# Refining a minibinder against a bacterial monooxygenase

The target is a bacterial protein annotated as an antibiotic biosynthesis monooxygenase, possibly one domain of a larger chain. Its binding site combines strands, helices and loops, with a hydrophobic patch bordered by charged side chains.

Target sequence: MGIARQYVLKAAPGRGDELATALRALADRVRAVPGCEGVEILGDLADEHRFVLLERWASMEAHKRSADLLPKDSFAEVMSILGAKPEAANLTPLHSS

Starting design, a 79-residue helical minibinder: MMYILMLFAYLHGLYKRVRKAVKNRRIRRLVKRAYRRFRERFRNIVRNSPDPAEAERRVSELLDDFERVMERLTRLAER

This is the structural model for those sequences.
Amino acid sequence: MGIARQYVLKAAPGRGDELATALRALADRVRAVPGCEGVEILGDLADEHRFVLLERWASMEAHKRSADLLPKDSFAEVMSILGAKPEAANLTPLHSS
Amino acid sequence: MMYILMLFAYLHGLYKRVRKAVKNRRIRRLVKRAYRRFRERFRNIVRNSPDPAEAERRVSELLDDFERVMERLTRLAER
Repeated sequence: MGIARQYVLKAAPGRGDELATALRALADRVRAVPGCEGVEILGDLADEHRFVLLERWASMEAHKRSADLLPKDSFAEVMSILGAKPEAANLTPLHSS
Repeated sequence: MMYILMLFAYLHGLYKRVRKAVKNRRIRRLVKRAYRRFRERFRNIVRNSPDPAEAERRVSELLDDFERVMERLTRLAER
């Protein structure tokens, strides 16, 4: 069944706006992958360097295939802007209104 | 897995940032040697792990270790 994939990404000092721009470009590429149902980028109101990227996938299988369908250098720009290791979690939707 | 690809790119990016910041020639050699060892360990984990979730957990922990090593070497270079 459908899943959500969460990433927490923290920009290096002074690079928050740069990360937001790079994440929008990455989100557009991820959104185009078969089985991707949506991508949201959320900024932390208390920390201008902290972002959450939420992906919706039709299945875990579709998400696993995304690694083969995205160019290997797809993440280089985003990762070059980070000041901390990205964090990830697999999530299941429990309620939507 | 997309997260594994992110972590691999992060490993390289962190190495480049530390290498650029550290001017001490001896410590730069240690930074490069650590990077090569961690890169090899990263690849081995991905190759040998039984499933993608386990691989993600193990490489994430490896990257925590790498961050600690890079921070230590950076502090040594500042002395």

The binder's first helix lies across target Tyr7, Phe75, Met79 and Pro86, while its third helix meets target Arg5 and Lys85. All structures and binding effects here are computed rather than measured, so they may be mistaken.

Each variant is built from the incumbent, the best design so far, and compared with it. Replacements always refer to the binder.

## 1. Met6→Gln and Leu63→Met

Binder Met6 sits in the first helix against target Tyr7, Phe75 and Met79. Leu63, in the third helix, leans on target Lys85. With these replacements, predicted binding goes down, and the starting design remains the incumbent.

Gln6 keeps the same neighbors and hydrogen-bonds to target Tyr7, but Met63 only grazes Lys85, and binder Tyr3 and Leu5 lose contacts. Placing an amide in an oily patch may cost more than the hydrogen bond repays, although either replacement could be responsible.

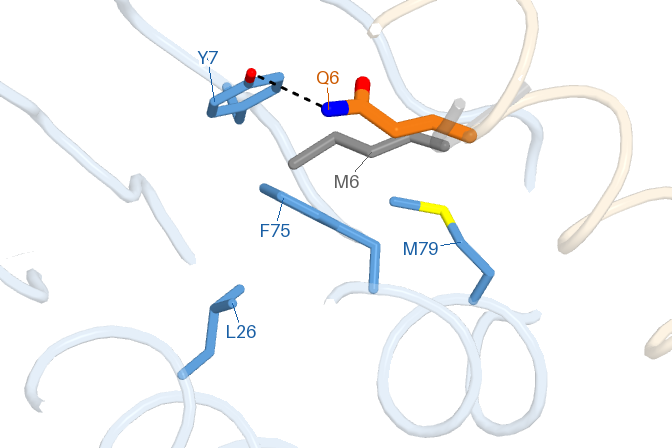
Met6→Gln beside target Tyr7, Phe75 and Met79, with the old side chain gray, the new one orange and target residues blue. Dashes in these pictures mark polar contacts in a single prediction; a bond that most other predictions lack is treated as absent in the text.

## 2. Leu5→Arg

Binder Leu5, in the first helix, rests against target Ala67 and Phe75. The change to arginine is predicted to be about neutral for binding, so the incumbent stays.

Arg5 still touches target Ala67 and hydrogen-bonds to its backbone, but leaves Phe75. The polar gain plausibly offsets the hydrophobic loss.

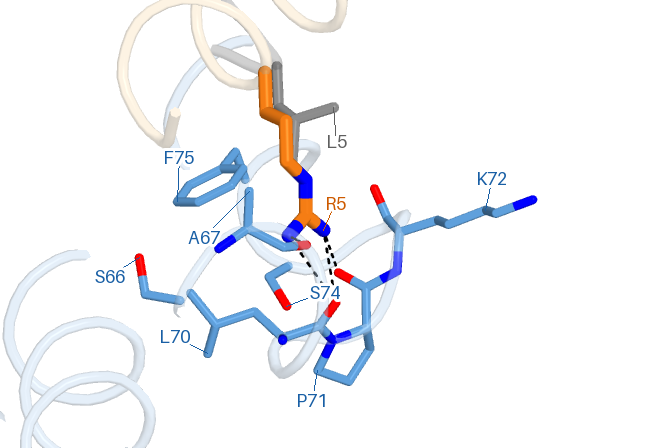
Leu5→Arg near target Ala67, Leu70, Lys72 and Phe75.

## 3. Arg17→Lys and Glu67→Ile

Binder Arg17, in the first helix, hydrogen-bonds to the backbone of target Leu82. Glu67, in the third, does the same with target Lys85. The pair renders the modelled binder stickier toward the target, and this variant becomes the incumbent.

Lys17 now hydrogen-bonds to the backbone of target Ser80, though it approaches the like charge of target Arg15. Ile67 only brushes Lys85. These contacts do not readily explain the gain.

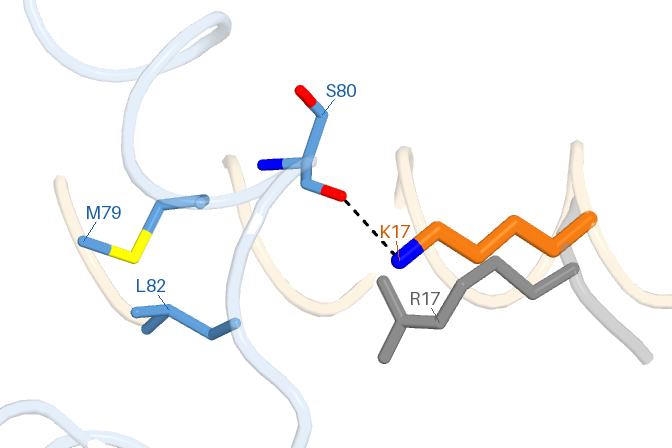
Arg17→Lys beside target Met79, Ser80 and Leu82.

## 4. Leu5→Gly and Pro52→Asp

Binder Leu5 covers target Ala67 and Phe75, while Pro52, in the third helix, lightly touches target Lys64. With both replaced, the binder's predicted hold loosens, and the variant is set aside.

Asp52 forms a salt bridge with Lys64, but Gly5 has no lasting contact, and binder Ala9 loses Phe75. Glycine removes hydrophobic surface and tends to destabilize helices, which probably outweighs the new charge pair.

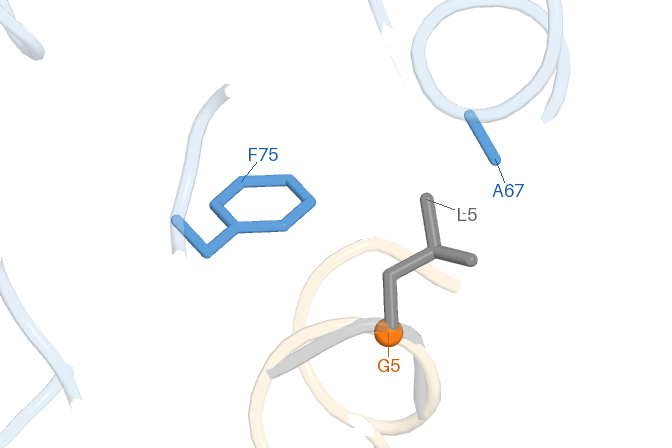
Leu5→Gly near target Ala67 and Phe75.

## 5. Met2→Gln and Arg25→Pro

In the incumbent, binder Met2 nestles among target Tyr7, Val30, Glu55 and Phe75. Arg25, in the second helix, lies outside the interface. Computed binding stays roughly put, and neither replacement is kept.

Gln2 hydrogen-bonds to target Glu55 and Ser66 and touches Leu70 and Phe75, while Pro25 stays clear of the target. This partly polar recess seems to accept either methionine or glutamine.

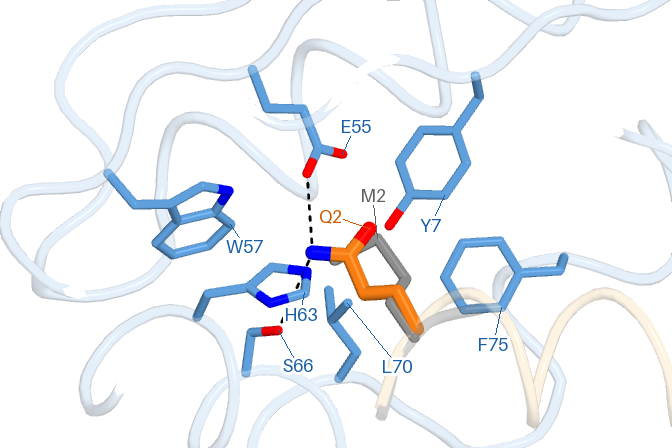
Met2→Gln among target Tyr7, Glu55, Ser66, Leu70 and Phe75.

## 6. Met6→Phe and Asp64→Tyr

Binder Met6 contacts target Tyr7, Phe75 and Met79, and Asp64, in the third helix, forms a salt bridge with target Lys85. The changes are predicted to hurt binding severely, so the incumbent stands.

The complex cannot be modelled reliably, leaving no new contacts to interpret. A rigid ring might crowd the space methionine fills, and tyrosine cannot supply aspartate's charge.

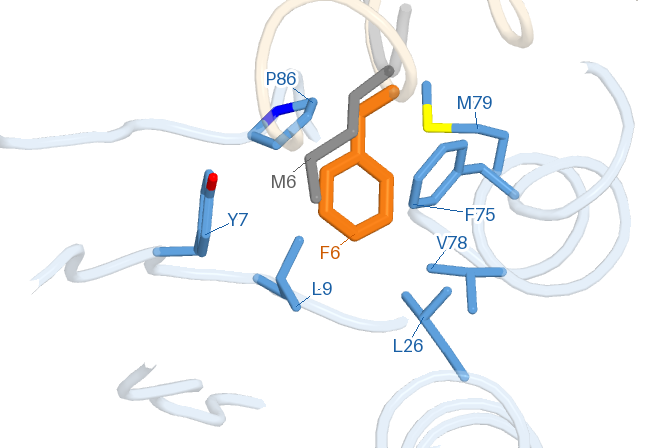
Met6→Phe with target Tyr7, Phe75, Met79 and Pro86.

## 7. Met2→Arg and Leu76→Glu

Binder Met2 occupies the recess by target Tyr7 and Glu55, whereas Leu76, in the third helix, does not engage the target. The replacements make the binder less sticky in the prediction and are dropped.

Arg2 gains a salt bridge with Glu55, but binder Tyr3 loses target Tyr7, and binder Leu5 loses Ala67 and Phe75. The long side chain may displace the helix, or Glu76 may disturb the binder's own fold.

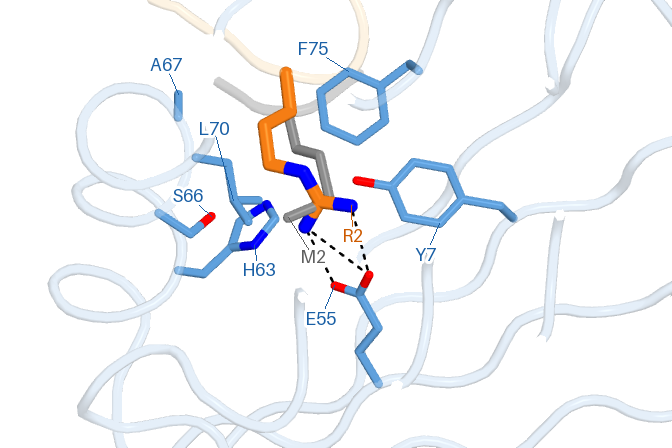
Met2→Arg among target Tyr7, Glu55, Ser66, Ala67 and Phe75.

## 8. Leu5→Arg and Pro52→Asp

Binder Leu5 again starts against target Ala67 and Phe75, with Pro52 skimming target Lys64. With this combination, the modelled hold tightens, giving a new incumbent.

Binder Arg5 hydrogen-bonds to the backbone of target Ala67, Leu70, Pro71 and Lys72 while retaining Phe75. Asp52 pairs with Lys64. Variant 4 differs only in having glycine at position 5, so that side chain matters. Yet arginine alone was neutral on the starting design, so the gain may need both replacements.

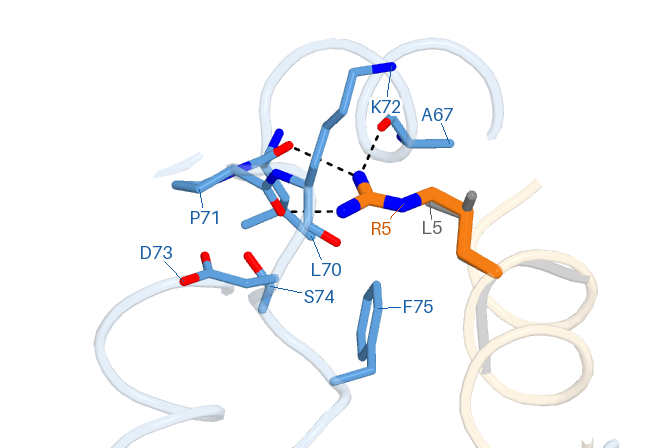
Leu5→Arg beside target Ala67, Leu70, Pro71, Lys72 and Phe75.

## 9. Arg5→Ala and Ile67→Ala

Binder Arg5 grips the backbone between target Ala67 and Lys72, and Ile67 now rests on target Lys85. When both are shortened, predicted binding goes down sharply. The incumbent is retained.

Binder Ala5 touches only Phe75, and the alanine at binder position 67 no longer reaches the target. Lost hydrogen bonds and lost packing probably both contribute.

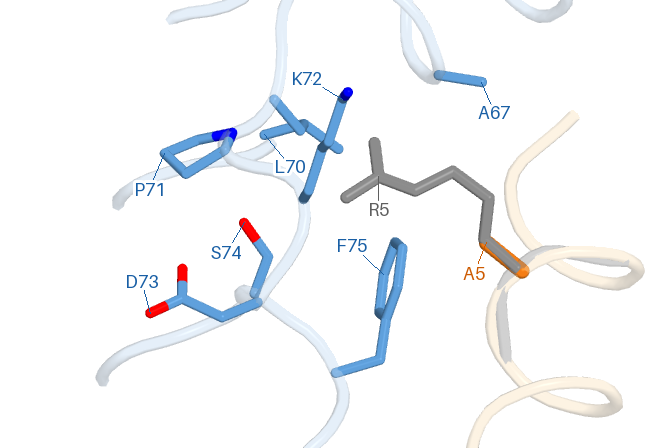
Arg5→Ala near target Ala67, Leu70, Pro71, Lys72 and Phe75.

## 10. Leu7→Met and Asp52→Asn

Binder Leu7, in the first helix, lies against target Lys85 and Pro86, while Asp52 pairs with target Lys64. These changes are expected to hurt binding and are not carried forward.

Met7 keeps leucine's partners, but uncharged Asn52 lets go of Lys64. That lost contact is the visible suspect, though methionine could also fit less well.

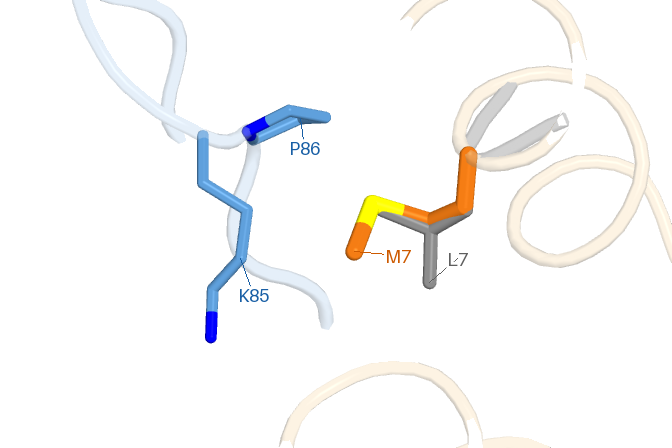
Leu7→Met against target Lys85 and Pro86.

## 11. Arg43→Leu and Asp52→Glu

Binder Arg43, in the second helix, makes no regular contact with the target, and Asp52 bridges to target Lys64. The modelled binder comes out about as sticky as before, leaving the incumbent in place.

Leu43 remains outside the interface. Glu52 touches Lys64 without forming the salt bridge, suggesting that a nearby negative charge, or simple contact, may suffice.

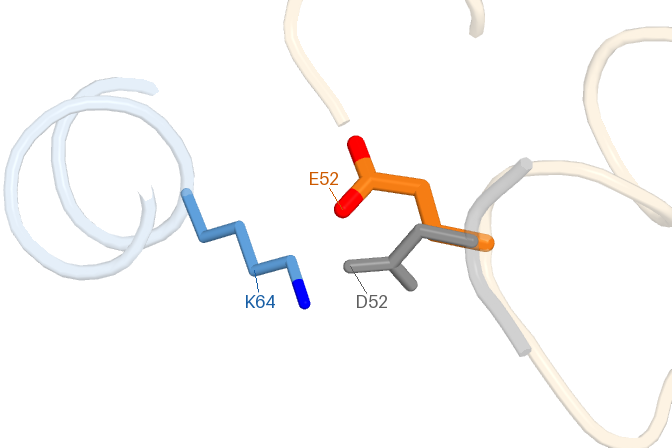
Asp52→Glu beside target Lys64.

## 12. Tyr3→Gln and Ala9→Met

In the first helix, binder Tyr3 spans target Tyr7, Pro86, Glu87 and Ala88 and hydrogen-bonds to the Pro86 backbone. Ala9 faces target Phe75 and Met79. With these replacements, the predicted hold loosens greatly, and the variant is discarded.

Met9 adds contact with target Ala76, but Gln3 makes only glancing contacts, and binder Met2 loses Tyr7, Val30 and Glu55. The tyrosine ring may anchor this end of the helix, although the bulkier Met9 could also shift it.

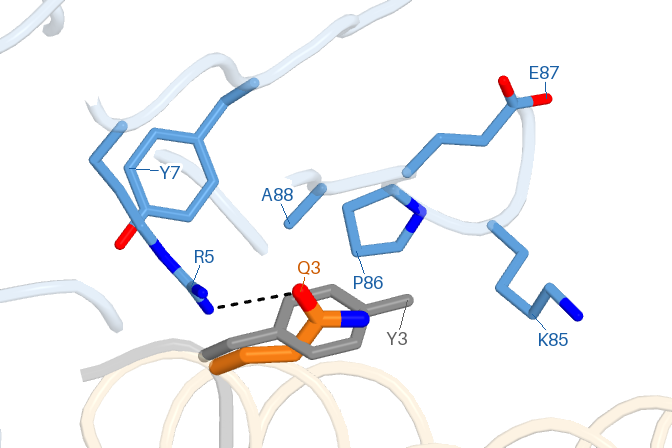
Tyr3→Gln near target Tyr7, Pro86, Glu87 and Ala88.

## 13. Arg5→Ile and Tyr10→Arg

Binder Arg5 holds the backbone from target Ala67 to Lys72. Tyr10, in the first helix, lies against target Met79, Leu82, Ala84, Lys85 and Pro86, hydrogen-bonding to the Lys85 backbone. Computed binding drops steeply, so the incumbent stays.

No dependable arrangement of the complex emerges. Isoleucine's side chain cannot donate hydrogen bonds, and Arg10 would bring positive charge to a largely nonpolar surface beside Lys85. Either could be damaging.

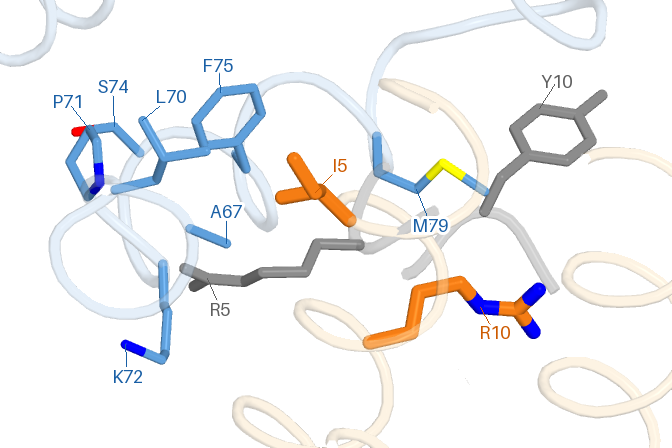
Arg5→Ile and Tyr10→Arg with target Ala67, Lys72, Phe75 and Met79.

## 14. Arg5→Lys and Glu56→Arg

The binder's Arg5 contacts the target's Ala67 to Lys72 stretch and Phe75. Binder Glu56, in the third helix, forms a salt bridge with the target's own Arg5. The changes are predicted to hurt binding badly, and neither is adopted.

Lys5 keeps only the hydrogen bond to target Ala67. Arg56 faces a like charge in target Arg5, and binder Asp52 loses its bridge to Lys64. Repulsion is a likely cause, perhaps compounded by lysine's more limited hydrogen bonding.

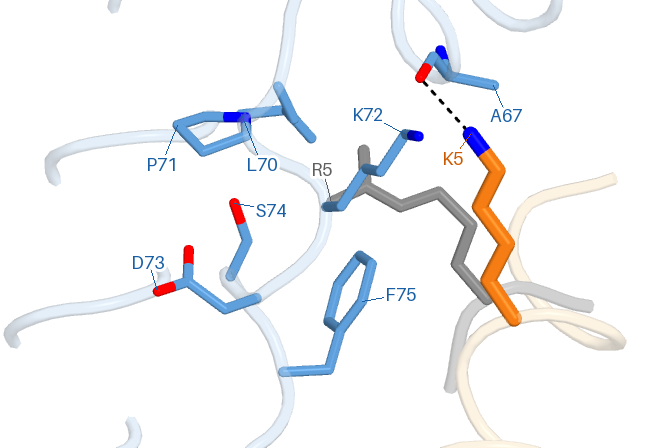
Arg5→Lys near target Ala67, Leu70, Lys72 and Phe75.

## 15. Gly13→Ala

Binder Gly13, in the first helix, has no persistent contact with the target. Alanine renders the binder stickier in the model, and this variant becomes the incumbent.

The added methyl group meets target Met79 and Ser80. As the only replacement, it earns the credit, probably by filling a small gap and favoring the helix.

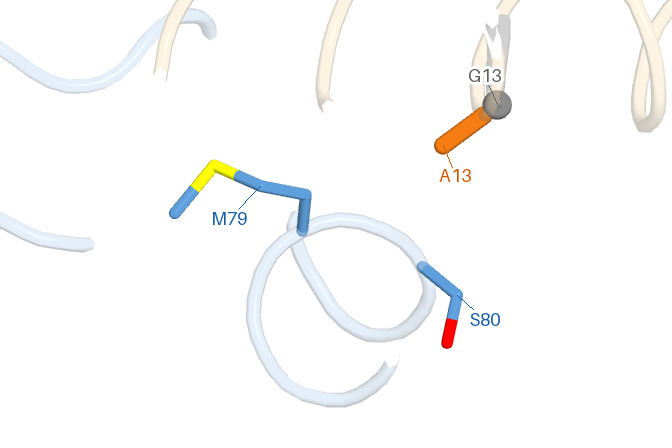
Gly13→Ala beside target Met79 and Ser80.

## 16. Arg5→Met and Ser60→Trp

In this incumbent, binder Arg5 touches target Ala67 and Phe75 and hydrogen-bonds to the Ala67 backbone. Ser60, in the third helix, hydrogen-bonds to target Lys85. With both replaced, the expected hold loosens markedly, and the incumbent is kept.

Met5 preserves the packing, and Trp60 lies against target Lys85 and Glu87, but both positions lose their hydrogen bonds. Binder Leu7 also loses Lys85, and Met2 loses Val30 and Glu55, suggesting that the large indole pushes the binder out of position.

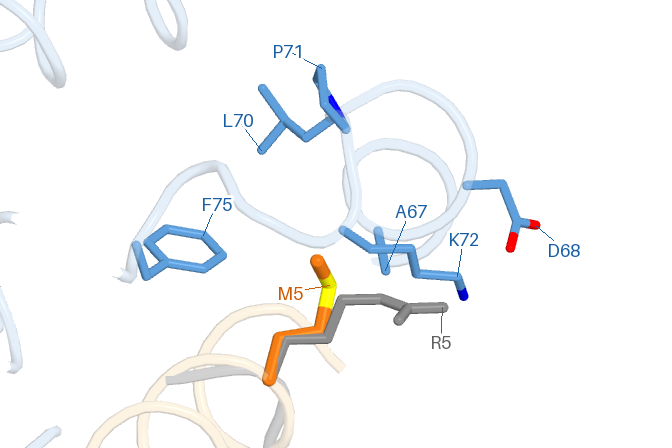
Arg5→Met near target Ala67, Leu70 and Phe75.

## 17. Tyr3→Val and Met6→Val

Binder Tyr3 stretches from target Tyr7 to Ala88, and Met6 fits against target Tyr7, Phe75 and Met79. Predicted binding goes down substantially, so neither valine is kept.

Val6 retains those neighbors and adds Pro86, but Val3 touches only Ala88, and binder Met2 again loses Tyr7, Val30 and Glu55. The resemblance to variant 12 points toward the missing tyrosine, though valine's poor helix propensity may contribute.

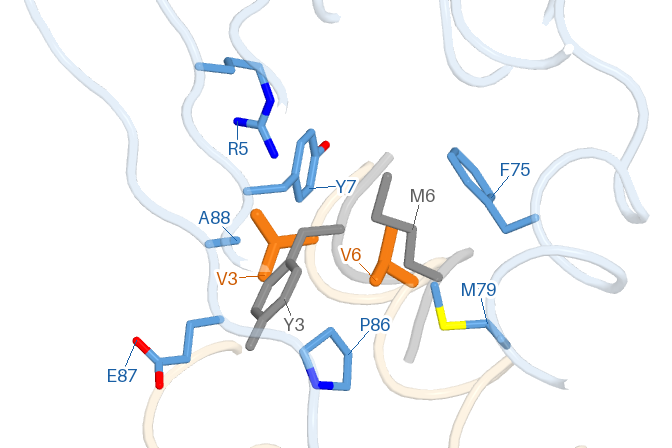
Tyr3→Val and Met6→Val among target Tyr7, Phe75, Met79, Pro86 and Ala88.

## The resulting design

The best design is variant 15, carrying Leu5→Arg, Gly13→Ala, Arg17→Lys, Pro52→Asp and Glu67→Ile. It is predicted to bind far better than the starting design, and its interface is modelled with confidence.

Final sequence: MMYIRMLFAYLHALYKKVRKAVKNRRIRRLVKRAYRRFRERFRNIVRNSPDDAEAERRVSELLDDFIRVMERLTRLAER

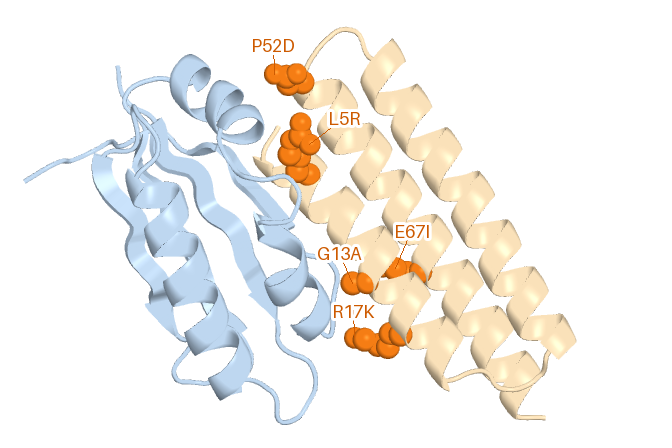
The whole final complex, with the target pale blue, the binder pale orange and side chains that differ from the start shown as orange spheres.

## What this target wants

The predictions favor a first helix that covers the target's hydrophobic patch with Tyr3, Met6, Leu7 and Tyr10, and places small alanines at positions 9 and 13 against target Met79. Binder position 2 accepts methionine or glutamine. At position 5 they favor arginine, in company with Asp52, able to touch target Phe75 and hydrogen-bond to the backbone around Ala67. Lys17, which reaches the backbone of target Leu82 in the final model, is favored together with Ile67.

On the third helix, the predictions favor acidic side chains facing the target's positive charges: Asp52 or Glu52 by Lys64, Glu56 by Arg5 and Asp64 by Lys85. Binder Ser60, Leu63 and Ile67 complete the surroundings of that last lysine.

They disfavor removing the tyrosines at 3 and 10, shrinking position 5, adding large rings at 6 or 60, and neutralizing or reversing those acids. These warnings come from paired replacements, so individual blame remains uncertain. A new hydrogen bond or salt bridge does not ensure a predicted gain, particularly when neighboring hydrophobic contacts are lost.